HypA is a bacterial hydrogenase maturation factor that helps deliver nickel to hydrogenases. The site in question combined the protein's N-terminus, a largely hydrophobic face formed by two helices, and the edge of a strand near the C-terminus, with acidic residues scattered around them.

Target sequence: MHEIAIVESIIDIVSAEMKKHNMTKLETIKLRIGEMSNIMLDALVFSFDVLSKETPLEGAKLIIETVLIKFRCKDCKIEFTIKDTFGICPECNGINCEIISGKELEIAELNGS

Starting minibinder, 74 residues: QVEVEIDEDGEIRLRMRRAIPVYDSDFDPEYERIFQIYKAAKESGDEELFRERYPILIRELRELVRRMRERRQQ

Structure prediction before any mutation:
């Protein structure tokens, strides 16, 4: 679903960057994907394999870096990454915390020749 | 905004932080069906079944995308 749209956007962006930098062969694409992005990684890879055929990206491998949910306590100002994700501050045991990472969906690196 | 490195073997590395825009798209029951068949075959652990199903699912998804693109042309 949105995985198809994401892949189409990747192809457009990466093709433009390859042309701009005279890259004719793409080996890898590194993506940063936050835990809160709600993207099914298997679906993303499957859609990429299909949609990249007959494009400059054909044969390239997706390398996915998962970005952990990170919080900041508004009272204590400490940052923490607790997998239970309730956002309870480990210093003051308070709930006045905000999410500061984990929603990323971005291209981080292209490698080729 | 894009950092470019070229190593001694001629490999080009582009480092960036390029947000990928996500456009809203309607739920497509055909895509969901295709992906669920792929997922079931993959999770079964039966490599022969997966090898048999994967090319078929690829063809079906490519056909779906082709039809979606044709609708956009109208």
């Amino acid at each position: 679903m949105h995985e198809i749209a994401i892949v189409e956007s990747i192809i457009d962006i990466v093709s433009a960057e390859m042309k701009k930098h005279n890259m004719t062969k793409l080996e890898t694409i590194k993506l940063r994907i936050g835990e809160m992005s709600n993207i099914m990684l298997d679906a993303l890879v499957f859609s990429f394999d299909v949609l990249s055929k007959e494009t400059p990206l054909e044969g390239a491998k997706l390398i996915i870096e998962t970005v952990l949910i990170k919080f900041r306590c508004k009272d204590c100002k400490i940052e923490f990454t607790i997998k239970d994700t309730f956002g309870i501050c480990p210093e003051c045991n308070g709930i006045n915390c905000e999410i500061i990472s984990g929603k990323e969906l971005e291209i981080a690196e292209l490698n080729g020749s | 905004q894009v950092e470019v490195e070229i190593d001694e073997d001629g490999e080009i590395r582009l480092r960036m932080r390029r947000a990928i825009p996500v456009y809203d798209s309607d739920f497509d029951p055909e895509y969901e069906r295709i992906f669920q068949i792929y997922k079931a075959a993959k999770e079964s652990g039966d490599e022969e079944l997966f090898r048999e199903r994967y090319p078929i699912l690829i063809r079906e998804l490519r056909e779906l995308v082709r039809r979606m693109r044709e609708r956009r042309q109208q």

All structures and outcomes here were computed, with no experiment to confirm them.

The starting binder paired its second strand with the target's strand, ran a long loop across the target's first helix, and rested two helices around target Phe46 and Val50. Each mutant was made from the template, meaning the best design so far, and its substitutions were kept only if the prediction improved.

## Mutant 1: Y31F

Y31F, in the binder's first helix, left predicted binding about the same. Tyr31 had touched target Met1 and Ile4 and hydrogen-bonded to Ser47. Phenylalanine lost that bond but kept both nonpolar contacts and reached target Ala43, suggesting that the hydroxyl was dispensable in this template.

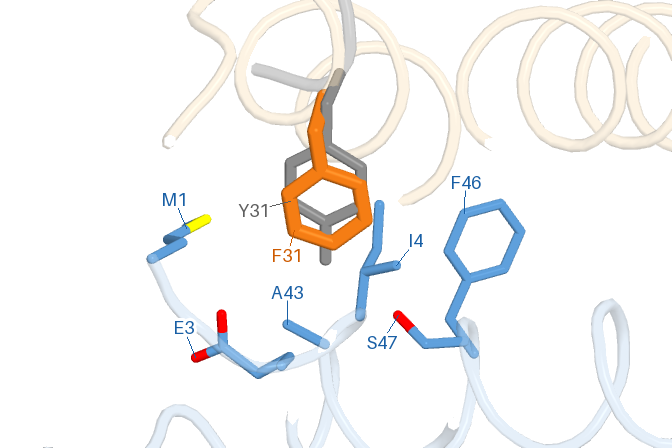
Y31F near target Met1, Ile4, Ala43 and Ser47, with the old side chain in gray, the new one in orange and target residues in blue. These views use one predicted model apiece and draw its polar contacts as dashes; the discussion ignores those that don't recur across predictions.

## Mutant 2: R13E, I20V, K42R, R62G

Together, R13E, I20V, K42R and R62G made no real difference to the prediction. On the strand, Glu13 replaced a salt bridge to target Glu109 with a like-charge pairing. In the helices, Gly62 gave up a bridge to target Glu54, and Arg42 only grazed target Asp42. Val20 preserved isoleucine's loop contacts. The contacts did not explain why the lost bridges were tolerated.

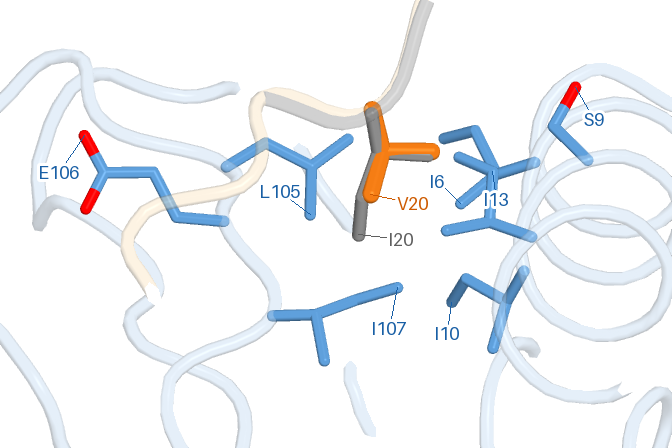
I20V beside target Ile10, Leu105, Glu106 and Ile107.

## Mutant 3: V2R, R13K, Y38W, V65T

The mutant carrying V2R, R13K, Y38W and V65T was predicted to bind worse. Lys13 still touched target Glu109 but no longer formed the salt bridge. Near the binder's N-terminus, Arg2 traded packing against target His21 for a bridge to Glu17, close to the like-charged Lys20. Trp38 and Thr65 kept their partners, target Phe46 and Leu51, and no single cause could be isolated.

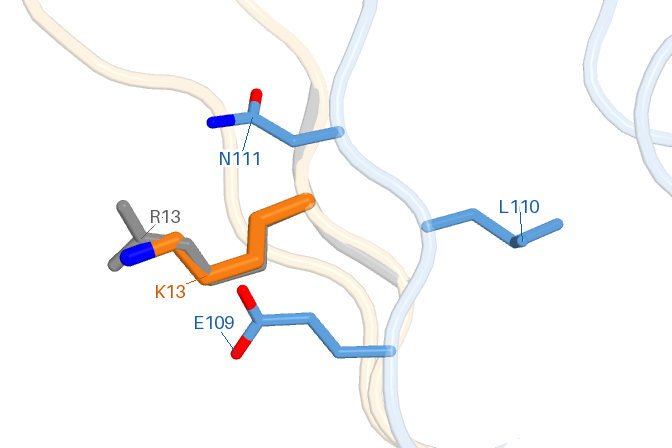
R13K beside target Glu109, Leu110 and Asn111.

## Mutant 4: I58A

I58A, in the second helix, brought a predicted gain and became the template. Alanine still touched target Val50, while binder Leu61 gained contact with target Ile4 and Ser47, and binder Ile20 with target Ile6. Removing a bulky, branched side chain may have let the helix settle more comfortably against the target.

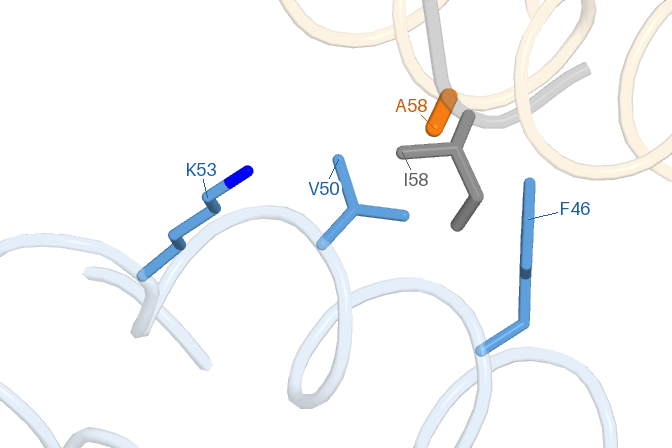
I58A near target Phe46, Val50 and Lys53.

## Mutant 5: R15I, R17F, R18Y, R72N

Combining R15I, R17F, R18Y and R72N gave a predicted loss. These arginines, spread over the strand, loop and second helix, had formed salt bridges with target Glu109, Glu106, Glu17 and Glu8, respectively. All those bridges disappeared, although Tyr18 hydrogen-bonded to target Glu17 and kept the backbone bond to Ile107. Neutral side chains probably suited this acidic border less well as a group.

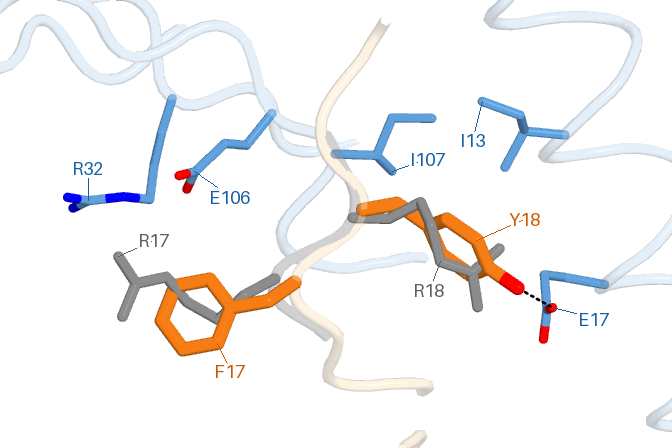
R18Y and R17F among target Ile13, Glu17, Arg32, Glu106 and Ile107.

## Mutant 6: F27H, I34M, Y38W, Y54L

With F27H, I34M, Y38W and Y54L, the design was less likely to bind, by the model. Binder Ile34, Tyr38 and Tyr54 had gathered around target Phe46. Trp38 stayed there, but Met34 scarcely reached the ring and Leu54 turned to target Val50 and Lys53. In the loop, His27 lost phenylalanine's contact with target Met1. Thinner cover over these hydrophobic residues was a plausible cause.

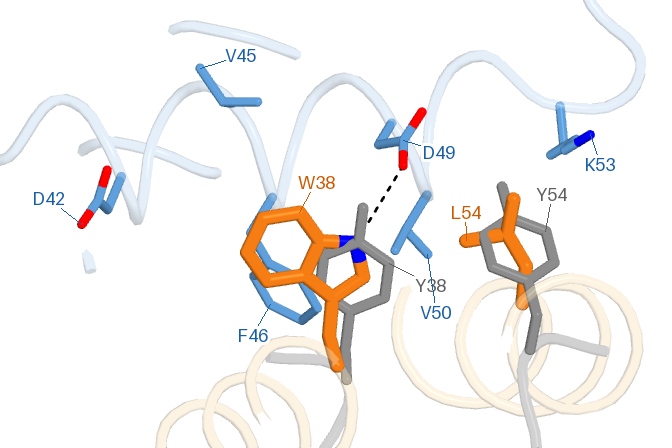
Y38W and Y54L near target Val45, Phe46, Val50 and Lys53, with the old binder overlaid on the new pose.

## Mutant 7: R15Q, I20Y, D28L, F35Y

A large predicted loss followed R15Q, I20Y, D28L and F35Y. Ile20 had nestled between the target's first helix and strand. Tyr20 left target Ile10 and Ile107 for His2 and Ala5 and lost the backbone bond to Leu105, while Gln15 dropped the bridge to target Glu109. Leu28 and Tyr35 retained the earlier contacts. The whole binder shifted, perhaps because the ring at position 20 did not fit.

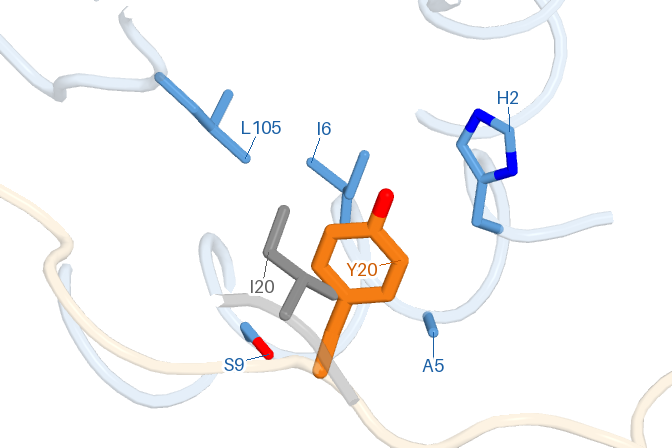
I20Y near target His2, Ala5, Ile6 and Leu105, with the old binder overlaid on the new pose.

## Mutant 8: I20L, F35I, L61M, V65I

The set I20L, F35I, L61M and V65I was predicted to bind better, and all four entered the template. Leu20 kept its hold on the target's strand and exchanged target Ile6 for Ser9, while binder Tyr23 gained packing on target Ala5 and Ile6 and a backbone hydrogen bond to His2.

In the helices, Ile35 touched only target Ala43, Met61 narrowed its contacts to target Phe46 and Val50, and Ile65 stayed on target Ile4 and Leu51. Since every position remained hydrophobic, a better combined shape was the likely reason.

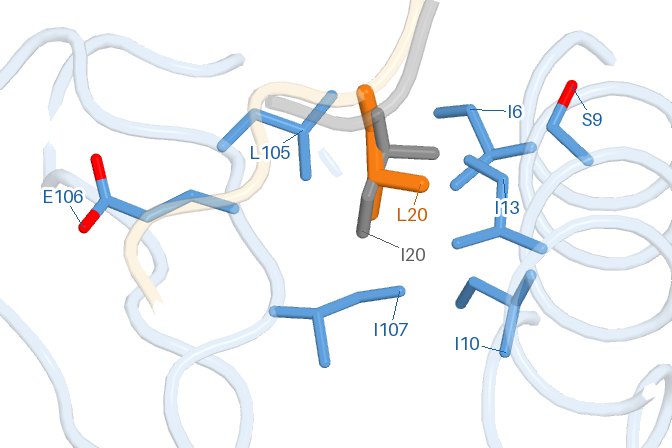
I20L among target Ser9, Ile10, Leu105 and Ile107.

## Mutant 9: D24K, D28L, K42H, E43Y

Predicted binding worsened with D24K, D28L, K42H and E43Y. In the first helix, His42 lost lysine's salt bridge to target Asp42, while Tyr43 replaced a like-charge pairing with a hydrogen bond to that same aspartate. The two loop positions changed little in their contacts. Packing lost elsewhere, on target Phe46 and Met1, may have contributed.

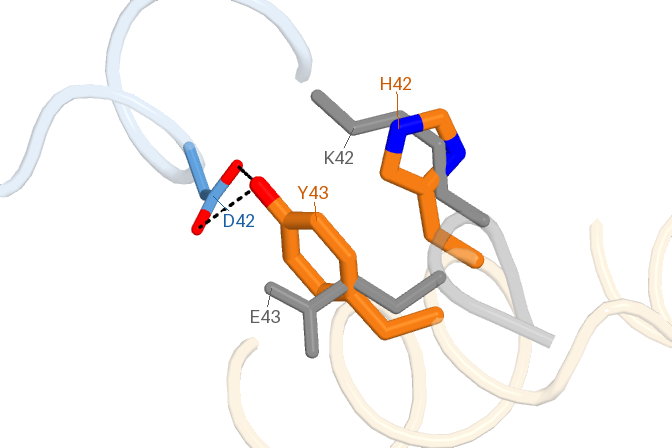
E43Y and K42H beside target Asp42.

## Mutant 10: M61A

M61A alone caused a large predicted loss. Alanine still touched target Phe46 and Val50 from the second helix, but a methyl group probably could not fill the space that methionine or leucine had occupied. The binder's loop also loosened, with Tyr23 and Asp26 losing their backbone bonds to target His2 and Met1.

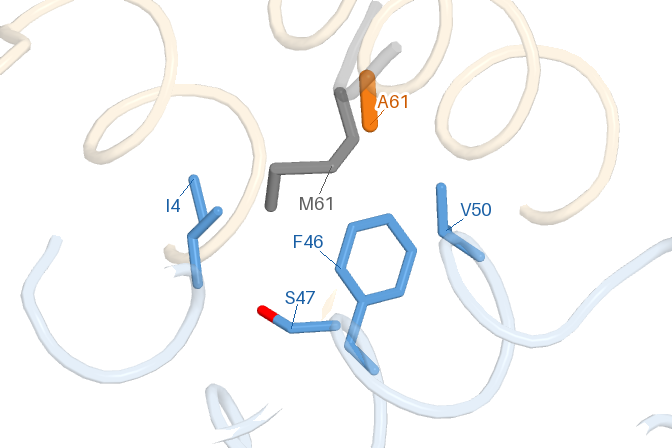
M61A near target Ile4, Phe46, Ser47 and Val50.

## Mutant 11: D24P

The loop substitution D24P was neutral in the prediction, so the template stood. Both aspartate and proline merely brushed target His2. This position apparently needed no charge and could accept proline's restricted backbone.

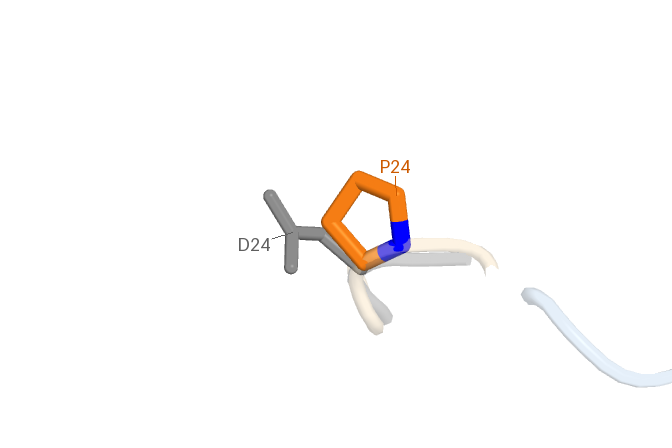
D24P, with no target residue near enough to be drawn.

## Mutant 12: I12N, R15K, D26V, Y31I

I12N, R15K, D26V and Y31I made the design far less likely to bind, by the model. On the strand, polar Asn12 kept the backbone bond to target Gly112 but lost isoleucine's packing on target Met23 and Ser113. Lys15 did not maintain the bridge to target Glu109, echoing Lys13 earlier. Ile31 lost tyrosine's contacts with target Met40 and Glu3, while Val26 kept its backbone bond. Several losses may have added up.

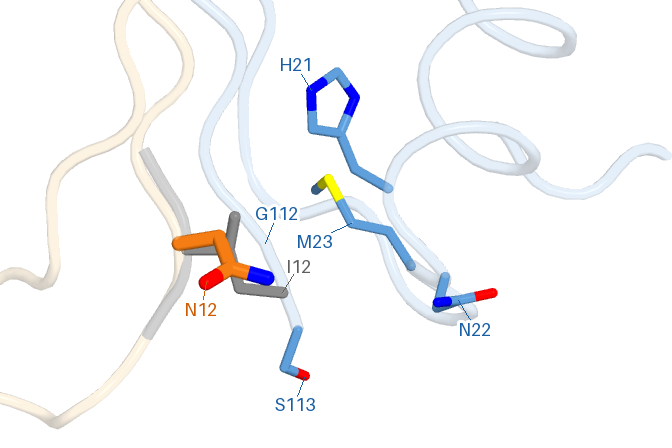
I12N near target Met23, Gly112 and Ser113.

## Mutant 13: V2I, G10Q, D26Q, Y54F

The result of V2I, G10Q, D26Q and Y54F was a predicted loss. Ile2 stayed on target His21, Gln10 remained peripheral, and Gln26 held the backbone bond to target Met1. Phe54 still met target Phe46 and also reached Asp49. Such similar contacts offered no clear explanation.

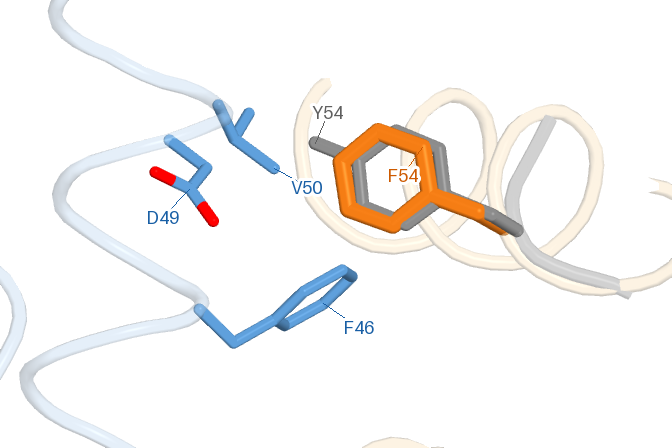
Y54F beside target Phe46, Asp49 and Val50.

## Mutant 14: D28Y, Y31F, M68F, R72H

With D28Y, Y31F, M68F and R72H, the binder was predicted to bind far worse. Tyr28 remained on target Met1, but Phe31 could not make the hydrogen bond to target Glu3 that tyrosine formed in this template. In the second helix, Phe68 lost target Ile4 and His72 lost the bridge to target Glu8. Rigid rings may have lacked the flexible reach of methionine and arginine.

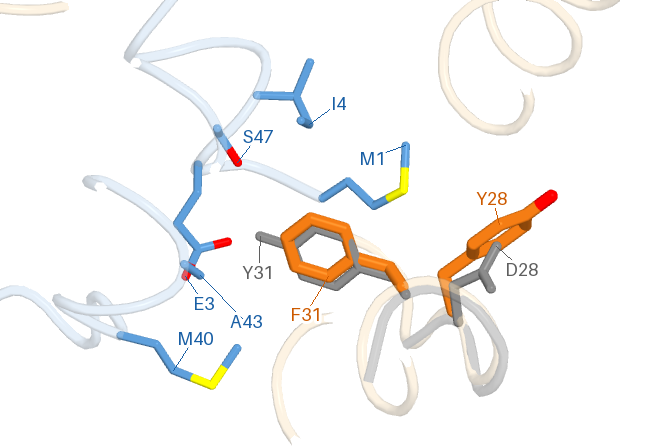
Y31F and D28Y near target Met1, Glu3, Ile4 and Met40.

## Mutant 15: A19P, D26E, Y31F, I35F

Predicted binding fell sharply with A19P, D26E, Y31F and I35F. Pro19 touched the target only lightly, as alanine had, and Phe35 regained target Met40 and Asp42. However, Glu26 lost the backbone bond to target Met1, and Phe31 let go of target Met1, Glu3 and Met40. A looser grip on the target's N-terminus was one possible explanation.

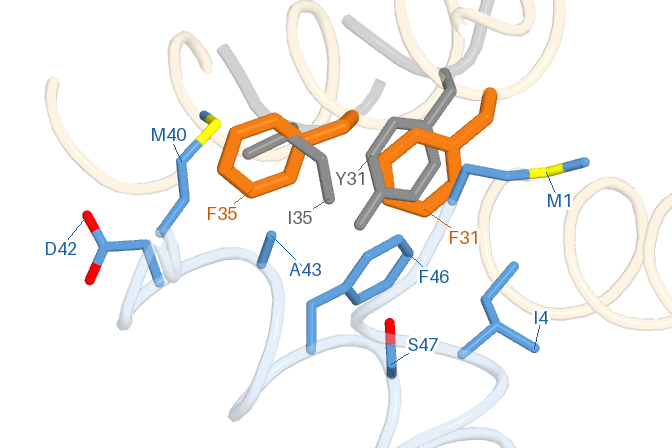
Y31F and I35F near target Met1, Ile4, Met40, Asp42 and Ala43.

## Mutant 16: L20K

On its own, L20K produced a large predicted loss. Leucine had packed among target Ile10, Leu105 and Ile107, with a backbone bond to Leu105. Lysine gave all of this up and only skimmed target Ser9 and Ile13, and nearby binder Arg17 lost its bridge to target Glu106. The cost of burying a charge probably kept lysine out of this hydrophobic pocket.

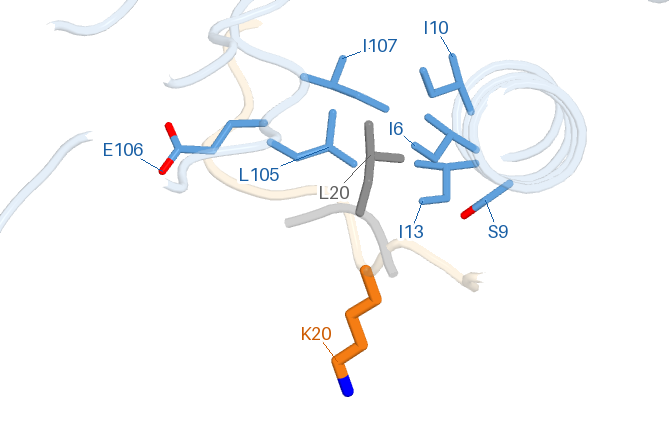
L20K near target Ser9, Ile10, Ile13, Leu105 and Ile107.

## Mutant 17: E11N, L20I, D24P, I35F

E11N, L20I, D24P and I35F together were predicted to bind much worse. Asn11 removed a like-charge pairing with target Glu27, and Pro24 made no lasting contact. Ile20 and Phe35 restored the starting residues and their earlier contacts, while binder Tyr23 lost its hold on target His2, Ala5 and Ile6. Those contacts had arrived with mutant 8, hinting that Leu20, Ile35 or both helped seat the loop.

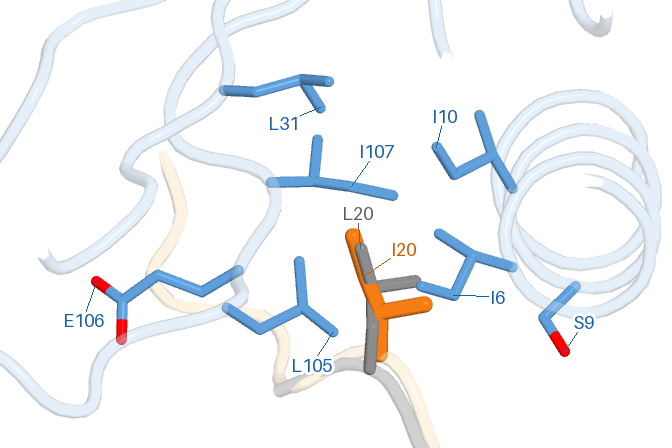
L20I among target Ile6, Ile10, Leu105 and Ile107.

## Mutant 18: R13P

R13P lowered the modelled likelihood of binding. Arginine had lain against target Glu109 and formed a salt bridge with it, whereas proline made only glancing contact. Proline also fits poorly within strands, so backbone strain may have added to the cost.

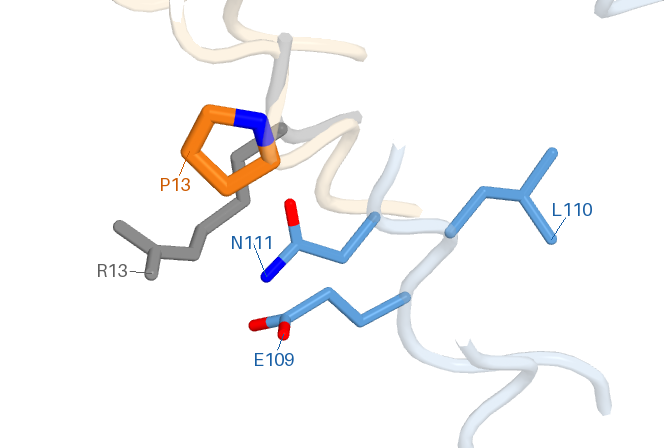
R13P beside target Glu109, Leu110 and Asn111.

## What the predictions favored

The best design was mutant 8, which carried I58A along with I20L, F35I, L61M and V65I. It was predicted to bind far better than the start, with a confidently modelled interface.

Final sequence: QVEVEIDEDGEIRLRMRRALPVYDSDFDPEYERIIQIYKAAKESGDEELFRERYPILAREMRELIRRMRERRQQ

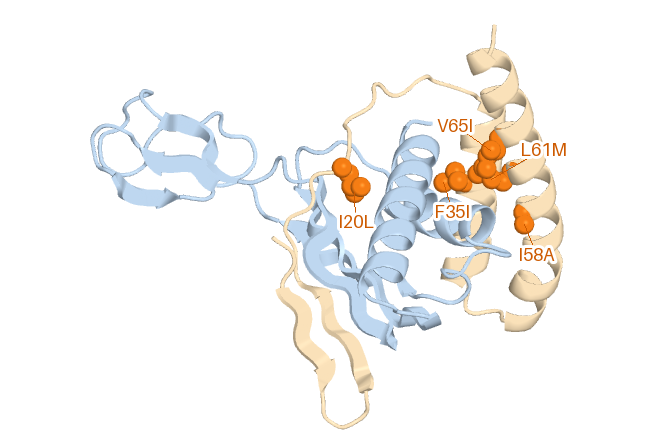
The final complex, with the target in pale blue, the binder in pale orange and side chains that differ from the start as orange spheres.

The predictions favored a binder that paired its backbone with the target's strand from Leu105 to Gly112 and set well-fitted hydrophobic side chains beside it. Single substitutions gave the clearest guidance. Binder position 20 wanted an aliphatic residue such as leucine, position 61 a substantial nonpolar one such as methionine against target Phe46 and Val50, and position 58 a small one.

Evidence from combined substitutions was less direct. It favored binder Ile12 against target Met23, binder Ile34, Tyr38 and Tyr54 around target Phe46, and binder Tyr23, Asp26 and Tyr31 holding the target's N-terminus. Arginines facing the target's glutamates also appeared useful, although not every salt bridge was essential.

The predictions argued against a charge at binder position 20, alanine at 61 and proline in the pairing strand at 13. More tentatively, they disfavored an aromatic ring at 20 and the wholesale removal of arginines along the target's acidic border.